Student: The target is a type II toxin-antitoxin system RelE/ParE family toxin from Brevundimonas.

Target sequence: MTRVIWSAGARAELKKAYDYIAVENPAAAERTVARIEAAAEFVARRNIGRIGRRRGTFEKSVIGTRYILIYTRDEGLGETRIVTVLHSSRDYGR

Starting nanobody, numbered sequentially: EVQLVESGGGVVQPGGSLRLSCVASRIPKGGHARAWYRQTPGNQRDWLATIFSSGLLVYADSVKGRFTVSRDNAKNTVYLQMNSLRPEDTALYYCRDGWDGYWGQGTLVTVSS

Tutor: All structures and binding effects here are computed, not measured.

Student: The first step changes the binder's lysine 29 to phenylalanine and threonine 50 to phenylalanine. What happens?

Tutor: Lys29, in CDR1, has no steady contact, and Thr50, in CDR2, only grazes target Glu30. The pair ranks better and becomes the template. Phe29 still finds no partner, but Phe50 packs against target Tyr18 and Glu30, so its ring plausibly fills space that threonine leaves open.

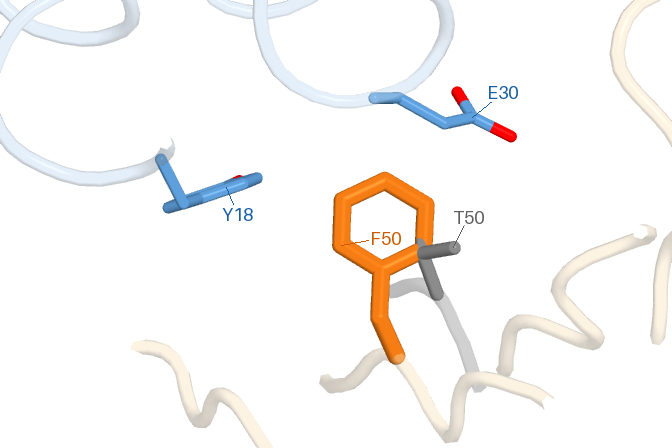
Threonine 50 to phenylalanine beside target Tyr18 and Glu30, with the old side chain gray, the new orange and target residues blue. The close-ups each come from a single predicted structure, whose polar contacts are dashed; the discussion ignores those that don't recur across predictions.

Student: What about serine 54 to threonine, leucine 56 to methionine, glycine 98 to proline and tryptophan 99 to tyrosine?

Tutor: In CDR2, Ser54 touches target Trp6 and hydrogen-bonds to Glu37, while Leu56 meets Leu14 and Lys15. In CDR3, Gly98 brushes target Glu30, and Trp99 covers Arg31 and Ala34. The result is a predicted gain, and all four stay.

The pose shifts: Thr54 and Met56 reach target Arg11, Pro98 rests on Glu30 and Ala34, and Tyr99 on Ala34, Arg35 and Ala38. Binder Tyr37 gains a hydrogen bond to target Glu30. The overall fit may be closer, but no single replacement can claim credit.

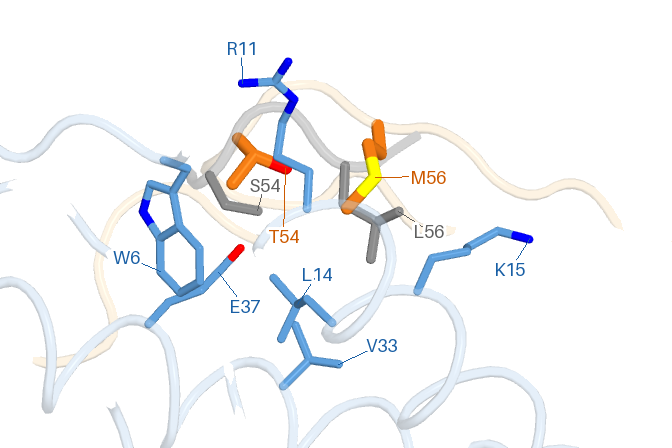
Serine 54 to threonine and leucine 56 to methionine near target Trp6, Arg11, Leu14 and Glu37.

Student: And glycine 31 to asparagine with serine 53 to alanine?

Tutor: Gly31 has no lasting partner; Ser53 bonds to target Glu37 through backbone and side chain. This is computed to be favorable and updates the template. Ala53 keeps the backbone bond, suggesting the hydroxyl is dispensable. Asn31 skims target Ala34, and binder Phe29 now reaches target Arg45.

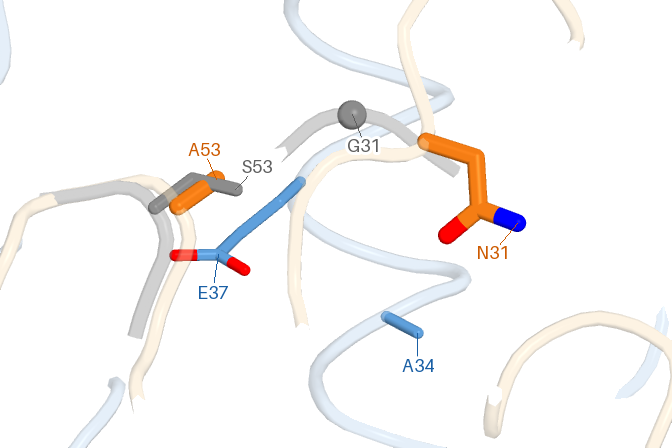
Serine 53 to alanine and glycine 31 to asparagine near target Ala34 and Glu37.

Student: Take glycine 30 to isoleucine, phenylalanine 50 to tyrosine, phenylalanine 52 to leucine and arginine 96 to lysine.

Tutor: Gly30 grazes target Glu37, Ala38 and Glu41, and Arg96 grazes Glu30. Phe50 covers target Tyr18, Glu30 and Val33; Phe52 covers Leu14, Tyr18, Val33 and Glu37. The variant ranks far worse, with no reliable placement. Disturbing both rings on this largely hydrophobic patch is one possible cause.

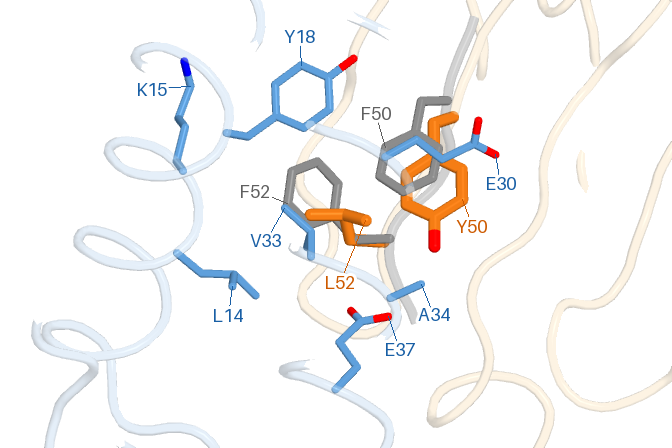
Phenylalanine 52 to leucine and phenylalanine 50 to tyrosine near target Leu14, Tyr18 and Val33.

Student: How about phenylalanine 52 to asparagine and methionine 56 to glutamine?

Tutor: Both old residues touch target Leu14, with Met56 also lying along Arg11 and Lys15. A large predicted loss follows, and the pose is uncertain. Polar amides probably make poor cover for leucine and the hydrocarbon stems of those charged side chains.

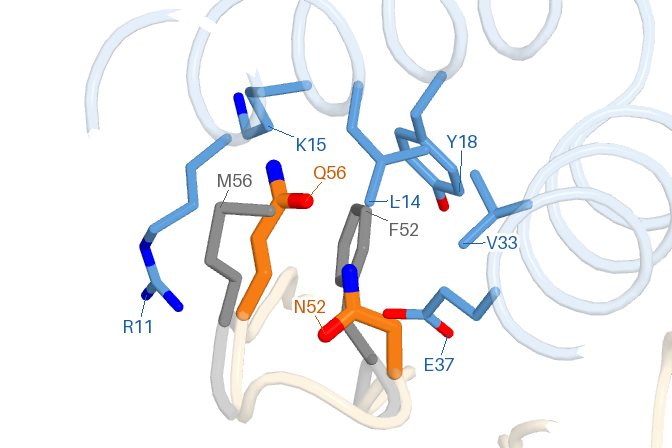
Phenylalanine 52 to asparagine and methionine 56 to glutamine, overlaid on the template's pose near target Arg11, Leu14 and Tyr18.

Student: Phenylalanine 50 to valine, threonine 54 to glutamate and methionine 56 to tyrosine?

Tutor: Phe50 and Met56 sit as before; Thr54 touches target Trp6 and makes backbone hydrogen bonds with Arg11 and Glu37. These replacements are predicted to diminish binding sharply, leaving no dependable pose. Glu54 might repel target Glu37, while valine offers less packing surface.

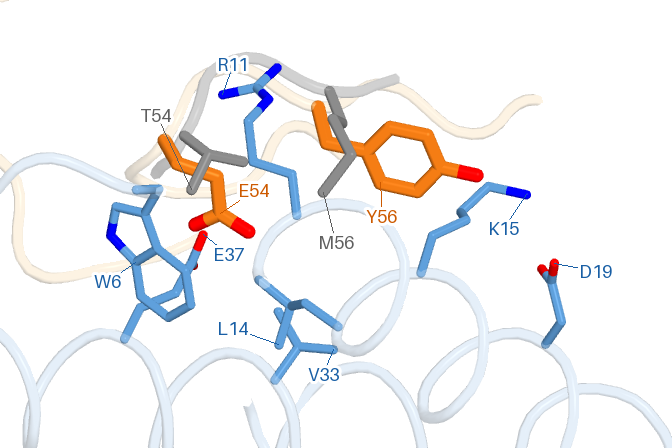
Methionine 56 to tyrosine and threonine 54 to glutamate, overlaid on the template's pose near target Trp6, Arg11 and Glu37.

Student: What of proline 28 to threonine, aspartate 100 to asparagine and glycine 101 to aspartate?

Tutor: None of the three holds a steady contact. The combination ranks better and is carried forward. The new residues make no steady contacts either, but binder Ala35 now packs against target Glu30, Thr54 against target Glu37, and Arg96 bonds to target Ala27's backbone. The effect may be indirect, through loop shape.

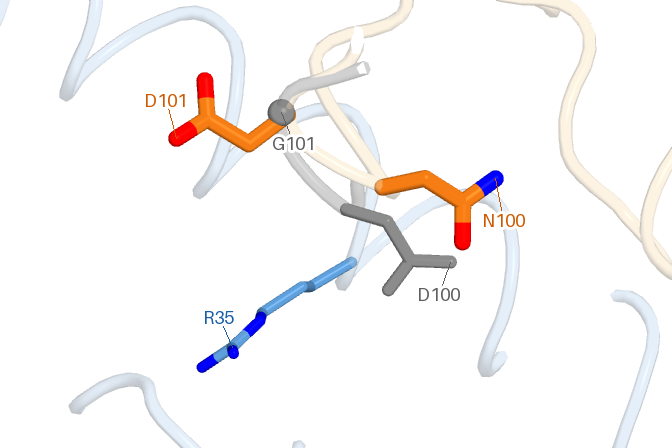
Glycine 101 to aspartate and aspartate 100 to asparagine, shown with target Arg35.

Student: Suppose we change phenylalanine 50 to histidine and phenylalanine 52 to leucine.

Tutor: The two rings share target Tyr18 and Val33. Replacing them is computed to be strongly unfavorable, and no trustworthy pose emerges. Histidine is more polar and leucine lacks a flat face, so both may cover this patch less well.

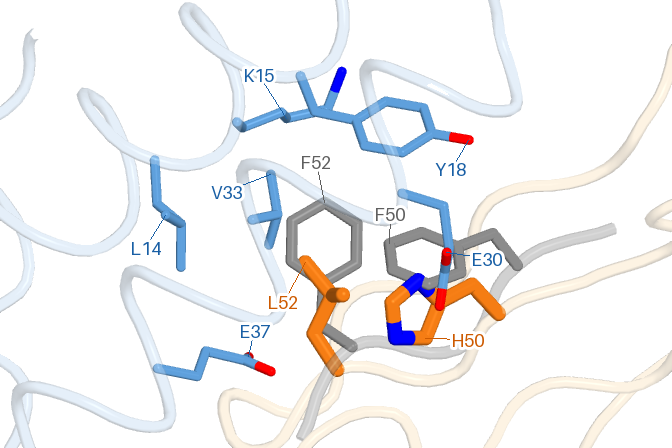
Phenylalanine 52 to leucine and phenylalanine 50 to histidine near target Leu14, Tyr18 and Val33.

Student: And phenylalanine 52 to histidine with threonine 54 to glutamine?

Tutor: Phe52 spans target Leu14, Tyr18, Val33 and Glu37; Thr54 links Trp6, Arg11 and Glu37. This ranks far worse. His52 hydrogen-bonds to target Glu37 but gives up Leu14 and Tyr18, Gln54 loses the bond to Arg11, and binder Met56 leaves target Arg11 and Leu14. One new polar bond apparently cannot repay that.

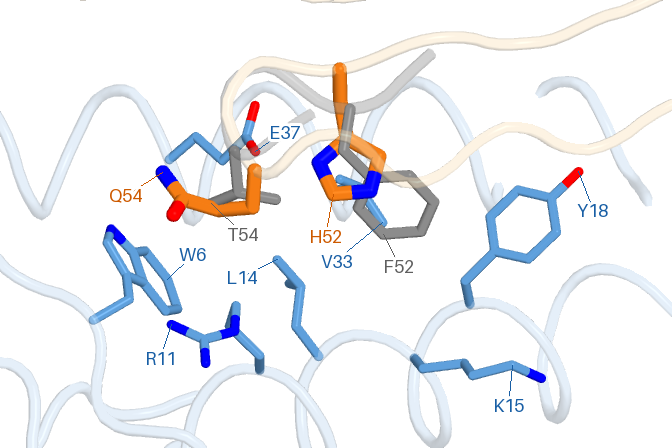
Phenylalanine 52 to histidine and threonine 54 to glutamine near target Trp6, Leu14, Tyr18 and Glu37.

Student: Consider phenylalanine 29 to tyrosine, phenylalanine 50 to histidine and proline 98 to tryptophan.

Tutor: Phe29 now rests on target Glu41, Phe42 and Arg45, Phe50 on Tyr18, Glu30 and Val33, and Pro98 on Glu30 and Ala34. The predicted loss is large. His50 and Trp98 both hydrogen-bond to target Glu30, but binder Tyr37 no longer does. Tyr29 disengages and His50 misses target Tyr18 and Val33, so lost packing likely dominates.

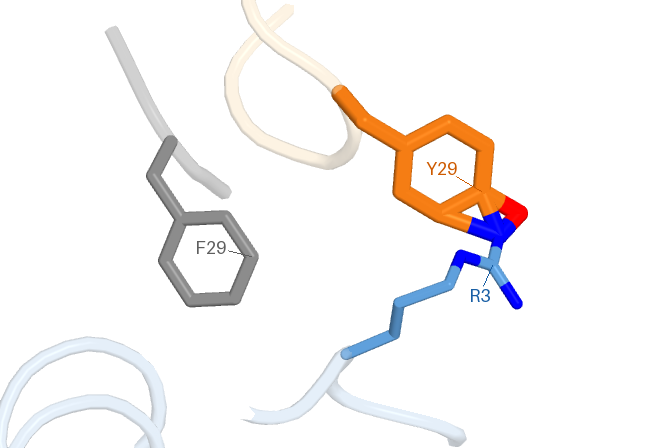
Phenylalanine 29 to tyrosine with target Arg3, the earlier binder overlaid on the variant's pose.

Student: Alanine 35 to asparagine and phenylalanine 50 to tyrosine?

Tutor: Both old residues press against target Glu30. The pair is predicted to diminish binding greatly, and its position is unresolved. The added amide and hydroxyl may crowd a snug site.

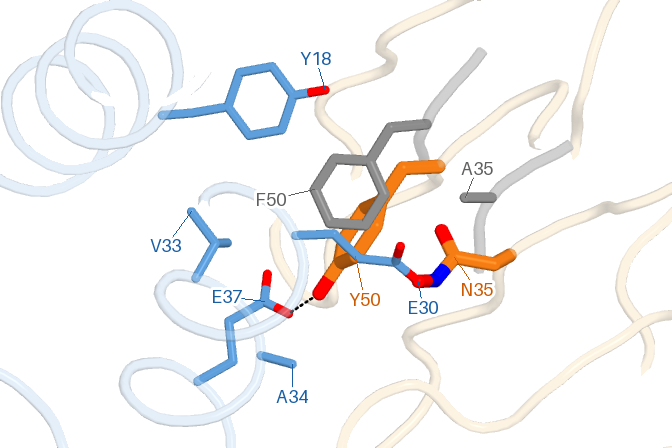
Phenylalanine 50 to tyrosine and alanine 35 to asparagine near target Tyr18, Glu30 and Val33.

Student: What if alanine 35 to asparagine comes with phenylalanine 50 to leucine and tyrosine 99 to serine?

Tutor: Ala35 and Phe50 flank target Glu30, while Tyr99 lies along Ala34, Arg35 and Ala38. This ranks far below the template, without a credible pose. Removing two rings probably costs packing, though Asn35 could also be responsible.

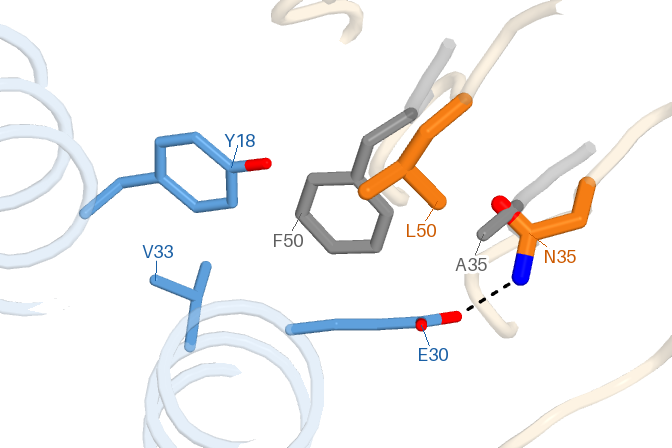
Phenylalanine 50 to leucine and alanine 35 to asparagine near target Tyr18, Glu30 and Val33.

Student: Now glycine 30 to arginine, alanine 33 to methionine, alanine 35 to valine and proline 98 to valine.

Tutor: Gly30 and Ala33 lightly touch the helix around target Glu37; Ala35 and Pro98 pack against Glu30. The set is computed to be highly unfavorable. Met33 gains packing on target Val33 and Ala34, but Arg30 finds no partner, Val98 loses Ala34, and binder Phe29 loses all three of its partners. Extra bulk may displace CDR1.

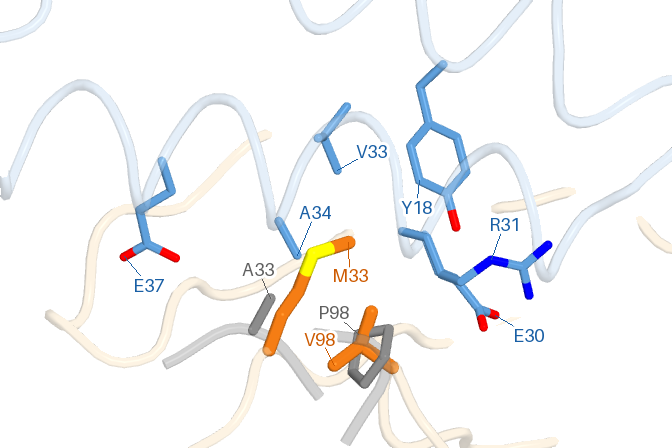
Proline 98 to valine and alanine 33 to methionine near target Glu30, Val33 and Ala34.

Student: How do phenylalanine 29 to proline and phenylalanine 52 to leucine fare?

Tutor: Phe29 covers target Glu41, Phe42 and Arg45; Phe52 sits among Leu14, Tyr18, Val33 and Glu37. The variant ranks worse. Pro29 only skims those partners, and Leu52 keeps all but Tyr18. Binder Gly30 and His32 gain bonds to target Glu41, seemingly too little to replace the aromatic packing.

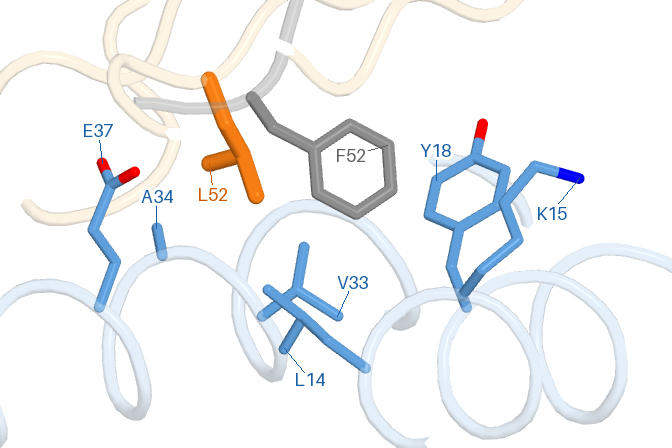
Phenylalanine 52 to leucine near target Leu14, Tyr18, Val33 and Glu37.

Student: Alanine 53 to threonine, valine 58 to isoleucine and tyrosine 99 to arginine?

Tutor: Ala53 contacts target Glu37, Val58 meets Lys15 and Tyr18, and Tyr99 covers Ala34, Arg35 and Ala38. A large loss is predicted. Thr53 adds a bond to target Glu37 and Ile58 keeps its partners, but Arg99 merely brushes Ala34 and binder Phe29 detaches. Repulsion between Arg99 and target Arg35 may contribute.

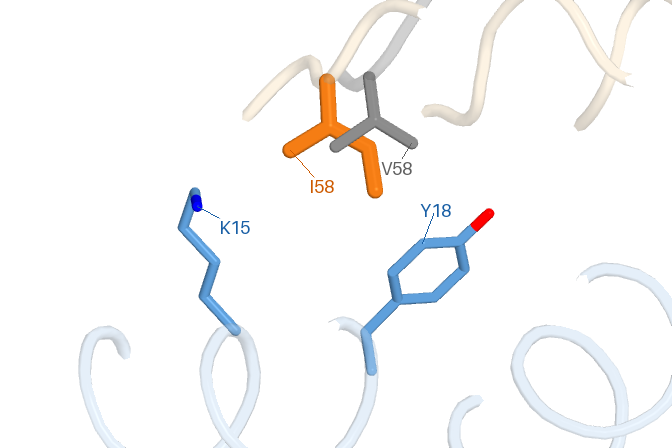
Valine 58 to isoleucine beside target Lys15 and Tyr18.

Student: And alanine 53 to tyrosine with arginine 96 to methionine?

Tutor: Ala53 has its backbone bond to target Glu37; Arg96 forms a salt bridge with Glu30 and bonds to Ala27's backbone. The pair ranks much worse. Tyr53 preserves the backbone bond, but neutral Met96 hardly reaches target Glu30, making the lost salt bridge a likely factor.

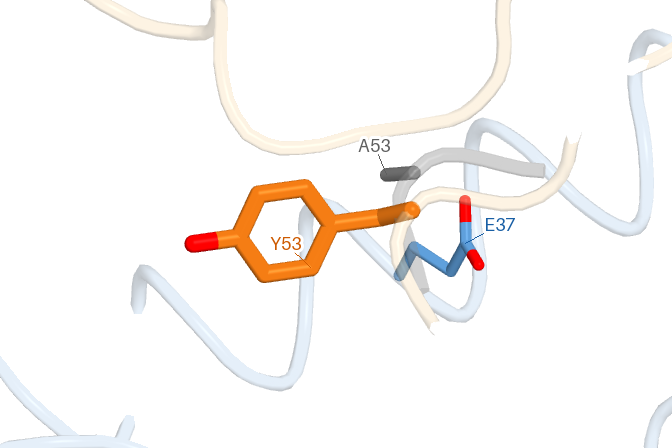
Alanine 53 to tyrosine beside target Glu37.

Student: What about glycine 30 to alanine, alanine 33 to proline, phenylalanine 50 to valine and methionine 56 to leucine?

Tutor: Gly30 and Ala33 graze target Glu37, Phe50 covers Tyr18, Glu30 and Val33, and Met56 spans Arg11, Leu14 and Lys15. Together the replacements are predicted to diminish binding substantially. Ala30 has no steady partner and Pro33 meets target Ala34. Val50 misses target Val33 and Leu56 keeps only Lys15, suggesting that hydrophobicity needs enough reach.

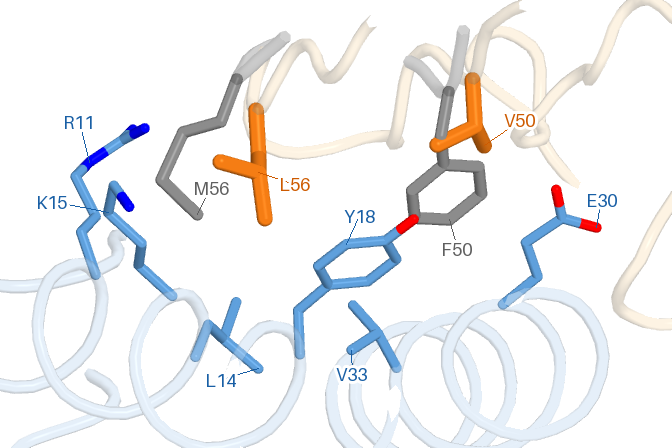
Phenylalanine 50 to valine and methionine 56 to leucine near target Leu14, Lys15, Tyr18 and Val33.

Student: Take phenylalanine 29 to tryptophan, arginine 96 to leucine and tyrosine 99 to methionine.

Tutor: Phe29 rests on target Glu41, Phe42 and Arg45, Arg96 holds Ala27 and Glu30, and Tyr99 covers Ala34, Arg35 and Ala38. This is computed to be very unfavorable. Met99 keeps those partners, but Trp29 loses target Phe42 and Leu96 cannot form the salt bridge; either loss could matter.

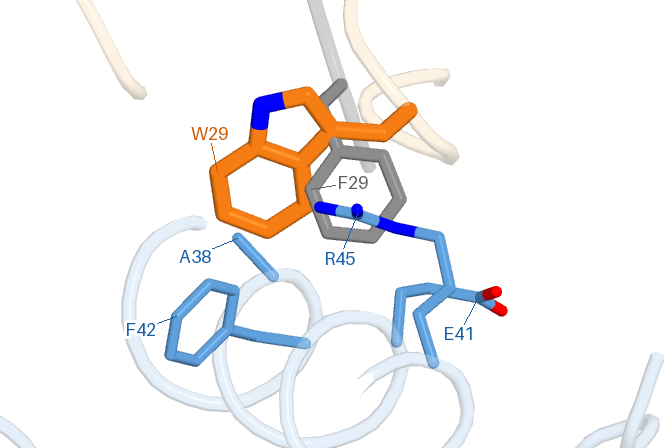
Phenylalanine 29 to tryptophan near target Glu41, Phe42 and Arg45.

Student: And phenylalanine 29 to leucine with arginine 96 to glutamine?

Tutor: Phe29 again starts on target Glu41, Phe42 and Arg45, and Arg96 on Ala27 and Glu30. It is a predicted loss. Leu29 gives up target Arg45, and Gln96 only brushes Glu30. Polarity without positive charge seems a poor substitute, though the two effects cannot be separated.

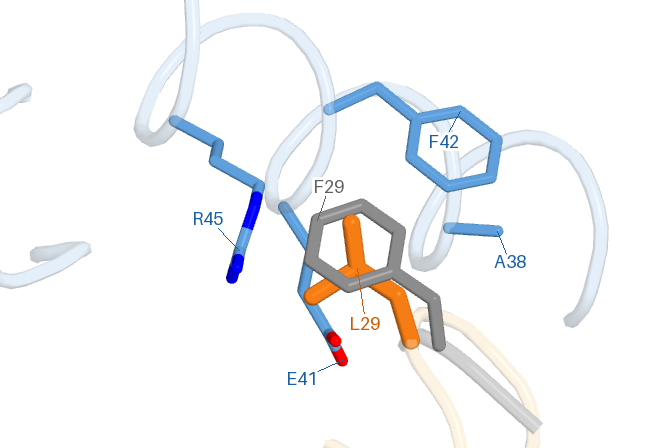
Phenylalanine 29 to leucine near target Glu41, Phe42 and Arg45.

Student: Which design comes out best?

Tutor: The template from step seven, which ranks far better than the start and has a confidently predicted interface.

Its sequence: EVQLVESGGGVVQPGGSLRLSCVASRITFGNHARAWYRQTPGNQRDWLAFIFATGMLVYADSVKGRFTVSRDNAKNTVYLQMNSLRPEDTALYYCRDPYNDYWGQGTLVTVSS

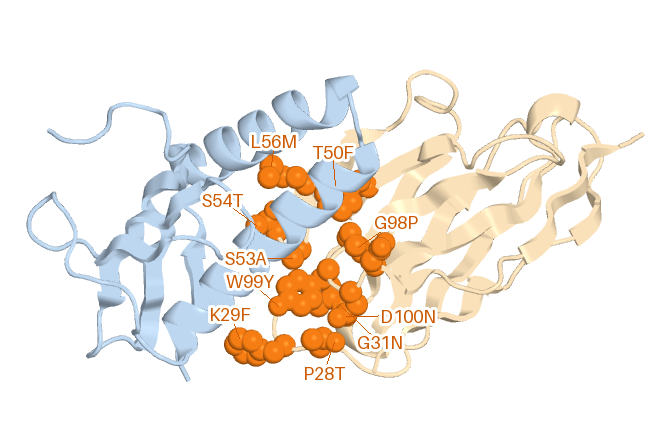
The whole final complex, target pale blue and binder pale orange, with side chains that differ from the start as orange spheres.

Student: What does this target want from a binder?

Tutor: The predictions favor broad packing across its helices: binder Phe50 and Phe52 over target Tyr18 and Val33, a long, flexible Met56 along target Arg11, Leu14 and Lys15, Phe29 by target Phe42, and Pro98 and Tyr99 around target Ala34.

Two target glutamates act as anchors. Glu30 takes a salt bridge from binder Arg96 and hydrogen bonds from framework Tyr37 and Trp47. Glu37 takes backbone bonds from the compact binder residues Ala53 and Thr54.

The predictions argue against smaller or more polar residues at binder positions 50 and 52, added bulk at 30, 33 and 35, and removing the charge at 96. Because the replacements come in groups, these preferences remain inferences.